# Replacing interface residues in a minibinder against a bacterial PASTA domain-containing protein

The target, from a bacterial PASTA domain-containing protein: MPVVTGTAYWASVLTPNTNYEPVYTVNLVVPDDIAKDFKERGFTIKEMNEGPALVIKRKVNGAKGRINPAPDLVDRAKQPINVSVGNGSTVRVLYKEWASEYKGTLFKGLDFCKMQVLDLVEYGGMDDDFEIETDEEIDDL

The starting minibinder, 78 residues long: NLEDMTEEELELELDFLDYLRDIMLSIMRSFKKRAKKILEKAPESIFKKAKSIFETIEKSMKNFYMYKRNKVRALLAQ

In silico complex, binder last:
Amino acid sequence: MPVVTGTAYWASVLTPNTNYEPVYTVNLVVPDDIAKDFKERGFTIKEMNEGPALVIKRKVNGAKGRINPAPDLVDRAKQPINVSVGNGSTVRVLYKEWASEYKGTLFKGLDFCKMQVLDLVEYGGMDDDFEIETDEEIDDL
Amino acid sequence: NLEDMTEEELELELDFLDYLRDIMLSIMRSFKKRAKKILEKAPESIFKKAKSIFETIEKSMKNFYMYKRNKVRALLAQ
Repeated sequence: MPVVTGTAYWASVLTPNTNYEPVYTVNLVVPDDIAKDFKERGFTIKEMNEGPALVIKRKVNGAKGRINPAPDLVDRAKQPINVSVGNGSTVRVLYKEWASEYKGTLFKGLDFCKMQVLDLVEYGGMDDDFEIETDEEIDDL
Repeated sequence: NLEDMTEEELELELDFLDYLRDIMLSIMRSFKKRAKKILEKAPESIFKKAKSIFETIEKSMKNFYMYKRNKVRALLAQ
């Protein structure tokens, strides 16, 4: 099982993100040479302000009604931990490559199997794009 | 037609919807970065309108995605 080290952003490891399809996920900022290698192999790279990121995720809802387990979360000693992985944490991610083809499109992704926290940053903030305000209304023109 | 699809095709349709969602969000993010830079010195009223337009588009994209996803999930549950 391959592993990669990077800086974690917007991680949902033990509790899934439910904004869309429920998903365990992390954006993992990696060195440019590593990002280039993944991009050349057909994986999508998310360009973040912090650098190029791998998007590593696992849907909660699997095929045939199966419920996928959350990724394992461990510390430097490989002991299970129950923490929120804040933006800027240094982590190692164990992943599995997958590919599928449908309607003439090749889908490639990175399945989120395990995360080892090397340097934890407590609870992080959001990206520095436009702020998303859920309850503010603006008059129509 | 979703009703004509096999269980395997419906599972792939879910993956395809997620793929389209990710592309649309990536395009949106790119436009928001460009807009933020251009509107950096704009009057606040214009900046606030642009923010509202992006939020409206994002909400519409989410609603369409959730509608299609829920429809496919309902078919798979049977």

All structures and outcomes below were computed rather than measured, so they remain unverified predictions.

The binder began with two helices against the target. Helix 1 lay along the target's aromatic Y102 and F107 and its lysines K57, K59 and K103. Helix 2 met the target loop carrying N19, Y20 and E21. Each variant was built on the best design so far and compared with it.

## D18E

With D18E, the binder was predicted to hold the target far more loosely than the starting design did. In helix 1, D18 had formed a salt bridge with target K59. Glutamate kept the charge and added a methylene, yet the binder could no longer be placed reliably, suggesting that reach mattered as well as charge. D18 stayed.

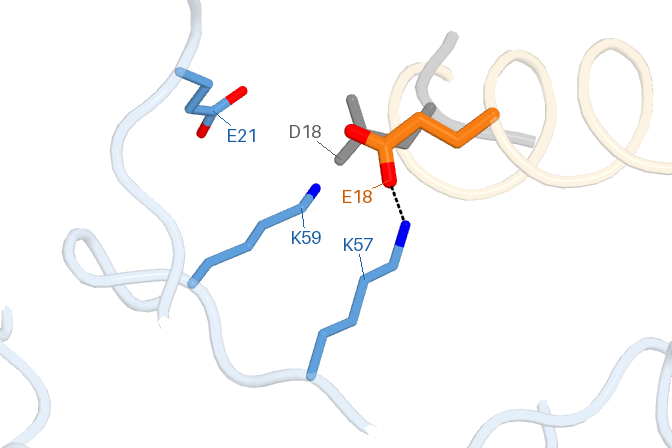
D18E near target E21, K57 and K59, with the old side chain gray, the new one orange and target residues blue. In every panel, a dashed line is a polar contact in that particular model; the discussion ignores those that don't recur across predictions.

## Y65N

The Y65N variant was modelled as binding more weakly. In helix 2, Y65 had packed against target Y20, whereas asparagine hydrogen-bonded to it. The binder shifted, gaining contacts elsewhere but losing those of its K62 with target N19 and Y20. The hydrogen bond apparently could not substitute for ring packing, and Y65 was retained.

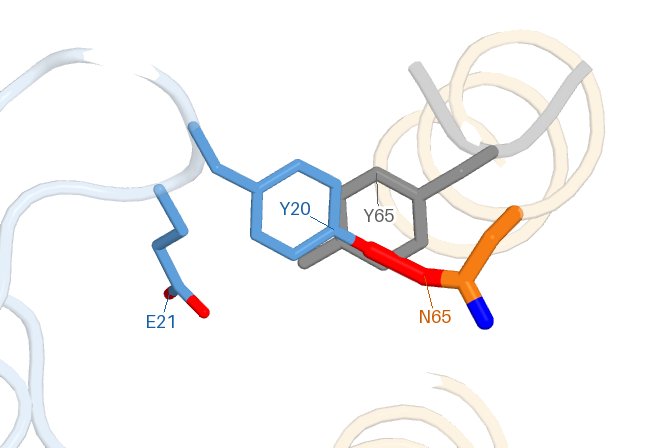
Y65N beside target Y20 and E21.

## F16I

The F16I variant was expected to associate far less readily. In helix 1, F16 had rested against target Y102, K103 and F107, and with isoleucine no dependable binding arrangement emerged. A side chain branching next to the backbone may fit this patch poorly despite being hydrophobic. The replacement was dropped.

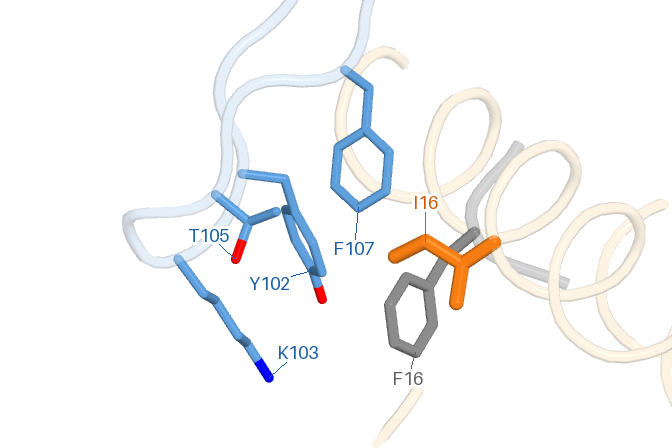
F16I with target Y102, K103, T105 and F107.

## R21Q

R21Q on the binder brought predicted binding down. In helix 1, R21 had leaned on target Y20 while sitting near the like charge of target K57. Glutamine removed that repulsion but made no lasting contact, and the binder moved, breaking the salt bridge from its D22 to target K57. The lost contacts probably outweighed the relief, and the variant was set aside.

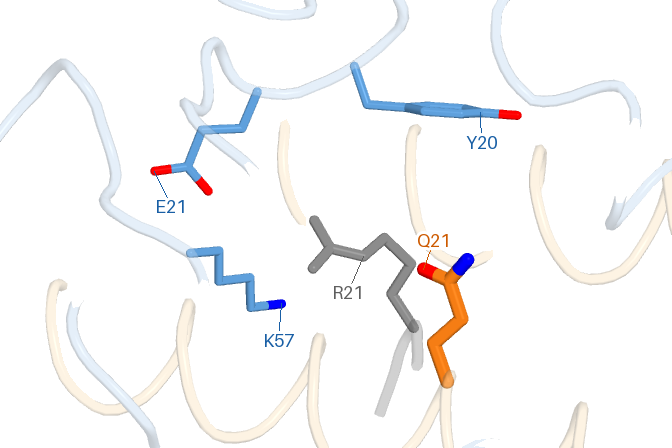
R21Q near target Y20, E21 and K57.

## R21K

For binding to the target, R21K was a predicted improvement. Lysine preserved the packing on target Y20 and remained close to target K57, while binder D18 gained packing against target K59. A slimmer side chain that was still long and positive may have let helix 1 settle better. This variant became the best design so far.

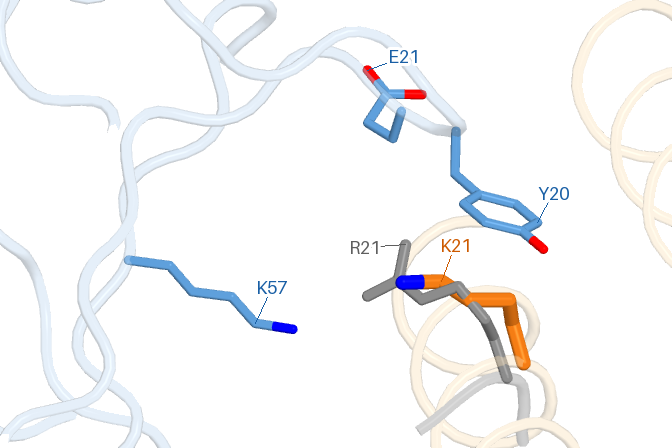
R21K near target Y20, E21 and K57.

## Y65V

The computed verdict on Y65V was much poorer binding than the R21K design. Without the tyrosine that had lain against target Y20, the binder found no convincing position. Valine is probably too short to cover that ring, and it is also a poor helix former. Y65 stayed.

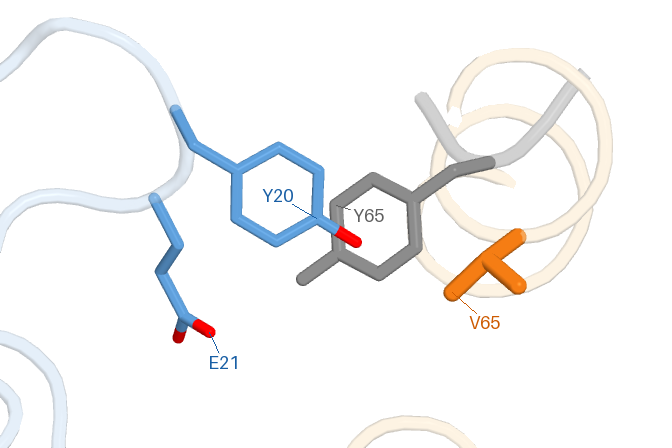
Y65V beside target Y20 and E21.

## F16Y, D18E and K62R

Together, F16Y, D18E and K62R gave a far looser binder in the prediction. The original residues had engaged the target's Y102 patch, K59 and N19–Y20 loop, respectively, and the new complex was too uncertain to interpret. D18E had been damaging alone and might have sufficed here, but the effects could not be separated. None was kept.

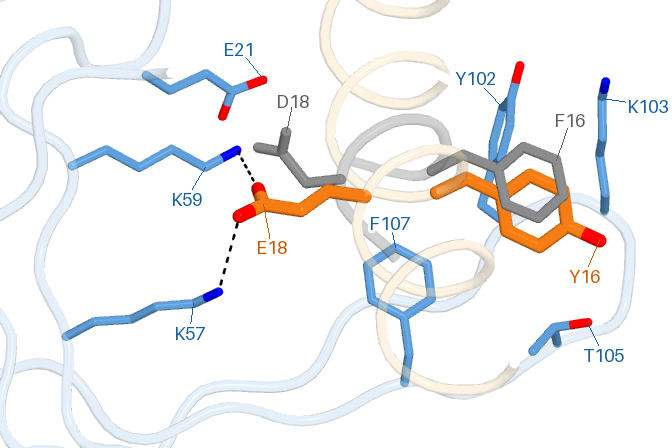
F16Y and D18E with target E21, K57, K59, Y102, K103, T105 and F107.

## K62N

The K62N variant was computed to bind far more weakly. From helix 2, K62 had hydrogen-bonded to the backbone of target N19 and packed against target Y20. Asparagine left the binder without a reliable placement, perhaps because it is too short to do both jobs. K62 was retained.

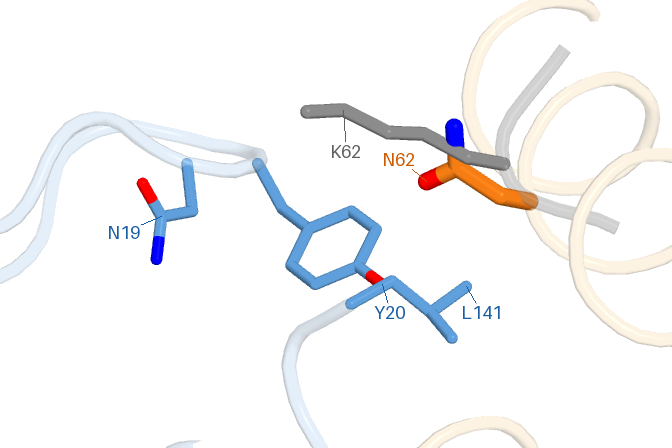
K62N near target N19, Y20 and L141.

## L12E

The L12E variant was predicted to associate less readily. Both side chains touched target Y102 from helix 1, but with glutamate, binder F16 lost its packing on target K103. An extra negative charge among the binder's acidic E11, E13 and D15 may have unsettled this stretch. L12 stayed.

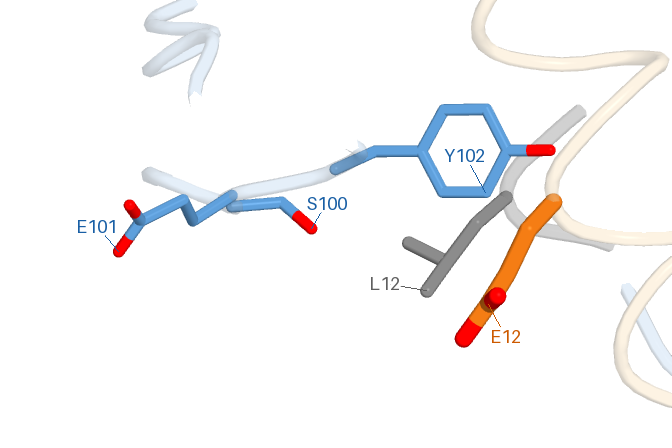
L12E beside target S100, E101 and Y102.

## E11D, R29Y and K36R

E11D, R29Y and K36R, all in helix 1, brought predicted binding up. D11 preserved the contacts with target A63 and the K64 backbone. R29 had pressed against the like-charged target K46; tyrosine kept that packing, reached target M48 and hydrogen-bonded to the backbone of target N49. K36 had formed a salt bridge with target D135, whereas R36 only grazed target N49.

Trading repulsion for packing at position 29 is a plausible explanation, although the binder also shifted and no replacement was tested alone. All three were carried forward alongside R21K.

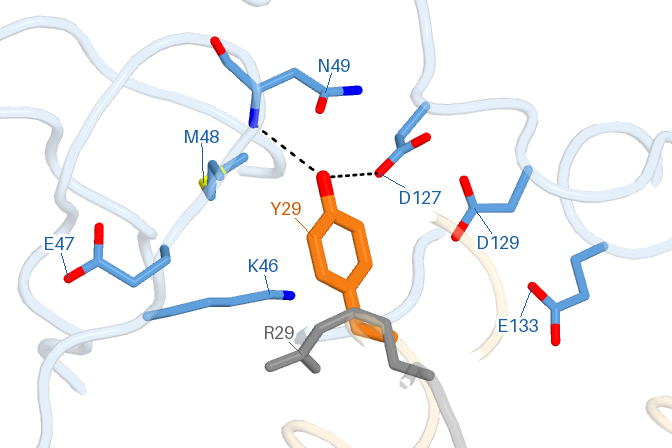
R29Y with target K46, E47, M48, N49, D127, D129 and E133.

## F16V, Y19F and R69K

Combining F16V, Y19F and R69K caused a large predicted impairment. Binder F16 and Y19 had shared the surface around target T105 and F107, while binder R69 had paired with target E21. No trustworthy complex emerged. Valine branches like the isoleucine tried earlier, but the lost hydroxyl or the shorter basic side chain could also have contributed. The set was discarded.

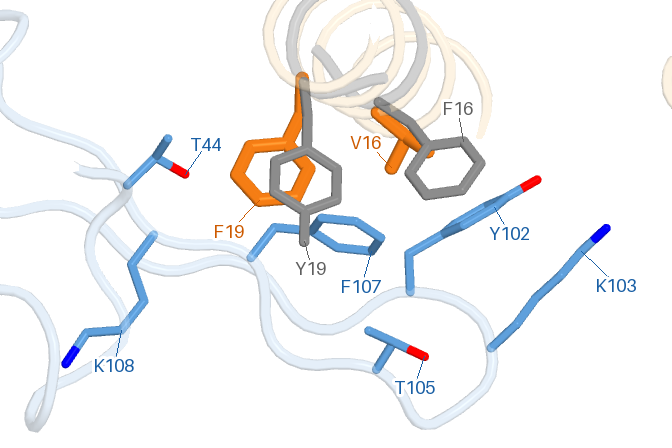
F16V and Y19F with target T44, Y102, K103, T105, F107 and K108.

## D18W

For D18W, the modelled result was much poorer binding. Tryptophan spread across target V23, K57 and K59 but gave up the salt bridge to K59. Next to these lysines, added surface seemed no substitute for a compact negative charge, and D18 remained.

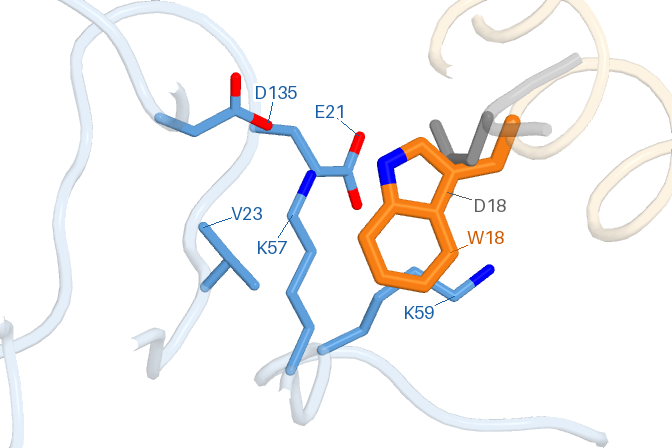
D18W with target E21, V23, K57, K59 and D135.

## F16L

With F16L, the binder was predicted to hold about as tightly as the best design so far. Leucine still packed on target Y102, T105 and F107, though no longer on K103. An aromatic ring therefore seemed dispensable. Like phenylalanine, leucine branches farther from the backbone than isoleucine, which may explain the tolerance. With no gain, F16 stayed.

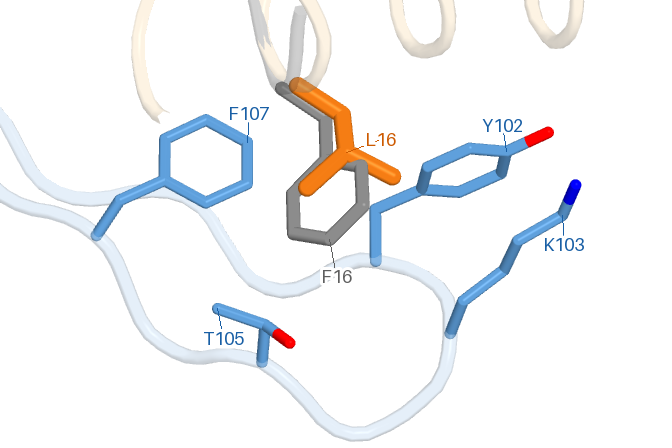
F16L with target Y102, K103, T105 and F107.

## D15L, F16Y and E58Y

The variant carrying D15L, F16Y and E58Y was expected to bind more weakly. L15 exchanged a salt bridge with target K59 for packing on target W98, and Y16 lost touch with target T105. In helix 2, Y58 removed a repulsion with target E133, hydrogen-bonded to target Y20 and touched target I138 and L141. The binder shifted. Losing the salt bridge may have outweighed the additions, but no single cause was isolated, and none of the replacements was kept.

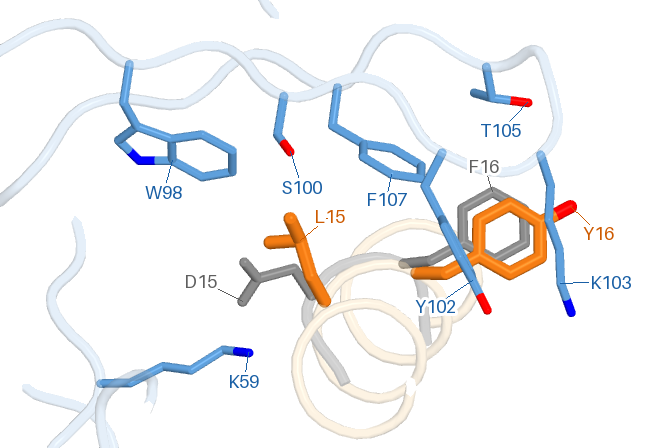
F16Y and D15L with target K59, W98, S100, Y102, K103, T105 and F107.

## D18Q

The D18Q variant was modelled as associating far less readily. Glutamine touched target E21 and K59, offering K59 a neutral hydrogen bond in place of the salt bridge. The binder moved, and its R73 lost hold of target E21 and N61. Taken with D18E and D18W, this suggested a need for both short length and negative charge. D18 was retained.

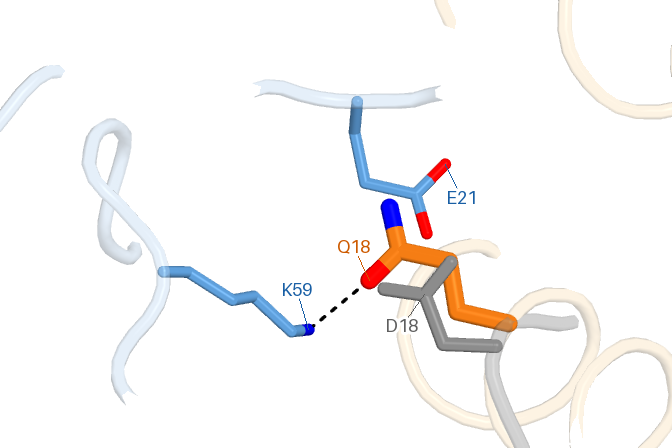
D18Q near target E21 and K59.

## S26L

S26L on the binder raised predicted binding. Serine had made no persistent contact from helix 1, whereas leucine reached target T44 and K46. Binder K33 also gained a hydrogen bond to the backbone of target E47, and binder R36 met target L141. Leucine probably filled unused space against the nonpolar parts of threonine and lysine, and it also favors a helix. This variant became the best design so far.

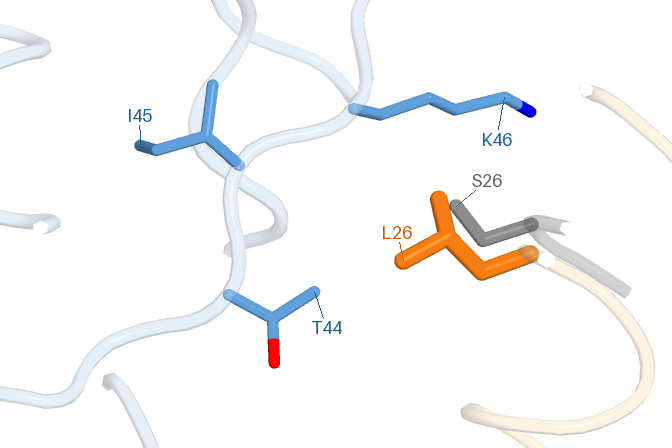
S26L beside target T44, I45 and K46.

## L12K

L12K made no appreciable difference to predicted binding. Lysine lay against target Y102 as leucine had, presumably through its hydrocarbon stem, and no other contacts changed. The position thus seemed to tolerate a positive charge better than the negative one tried earlier. L12 stayed.

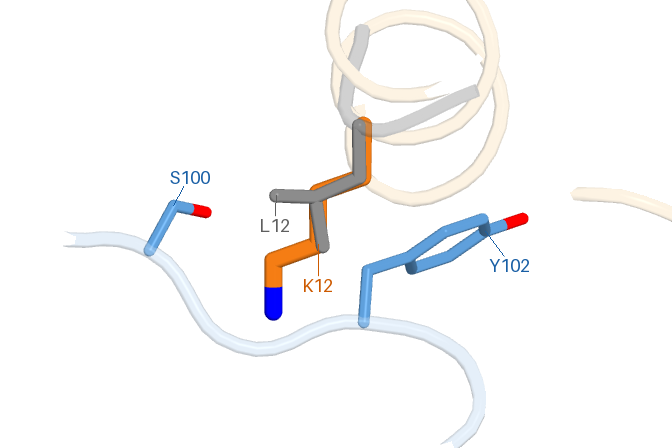
L12K beside target S100 and Y102.

## Y65L

The computed outcome of Y65L was much poorer binding. Leucine only brushed target Y20, and binder L25 and K62 lost their packing on that ring too. As with asparagine and valine, removing the tyrosine appeared to disturb the wider interface. The replacement was dropped.

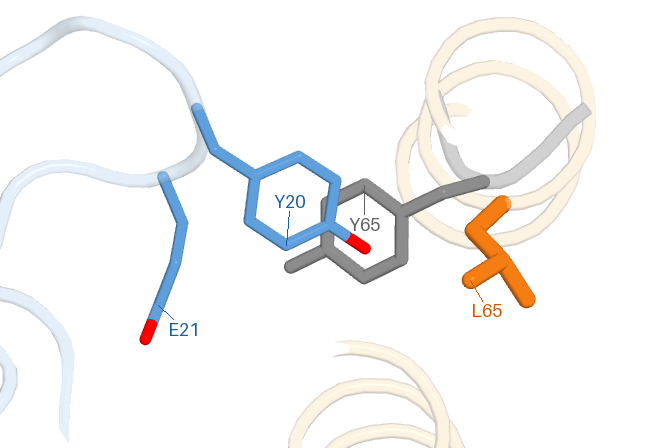
Y65L beside target Y20 and E21.

## The design with E11D, R21K, S26L, R29Y and K36R

The best design overall: NLEDMTEEELDLELDFLDYLKDIMLLIMYSFKKRARKILEKAPESIFKKAKSIFETIEKSMKNFYMYKRNKVRALLAQ

It was predicted to bind far better than the starting design, and its interface was modelled with confidence.

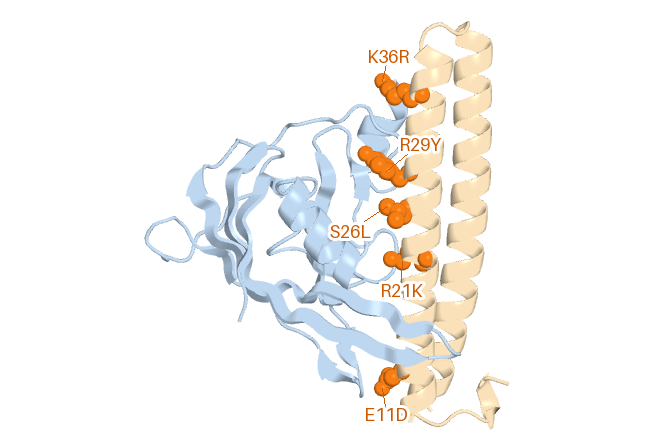
The whole final complex, with the target pale blue, the binder pale orange and the side chains that differ from the start as orange spheres.

## What this target wants from a binder

The predictions favored surrounding target Y20 with binder K21, L25, K62, Y65 and M66, while binder R69 and R73 paired with target E21. Tyrosine outperformed every alternative tried at position 65, and lysine did better than the amides tried at 21 and 62.

On the target's aromatic patch, they favored phenylalanine or leucine at binder position 16, flanked by Y19 and by leucine or lysine at 12. Acidic binder residues E13, D15 and D22 matched target K103, K59 and K57, respectively. Aspartate was strongly preferred at 18, although its salt bridge was not among the final model's contacts. Near target T44, K46 and M48, the models favored leucine at binder position 26 and possibly tyrosine at 29, which was tested only in combination.

The predictions argued against larger or neutral residues at binder position 18, branching next to the backbone at 16, a negative charge at 12 and nonaromatic residues at 65. They favored preserving these central contacts while adding packing where the binder had made little use of the target's surface.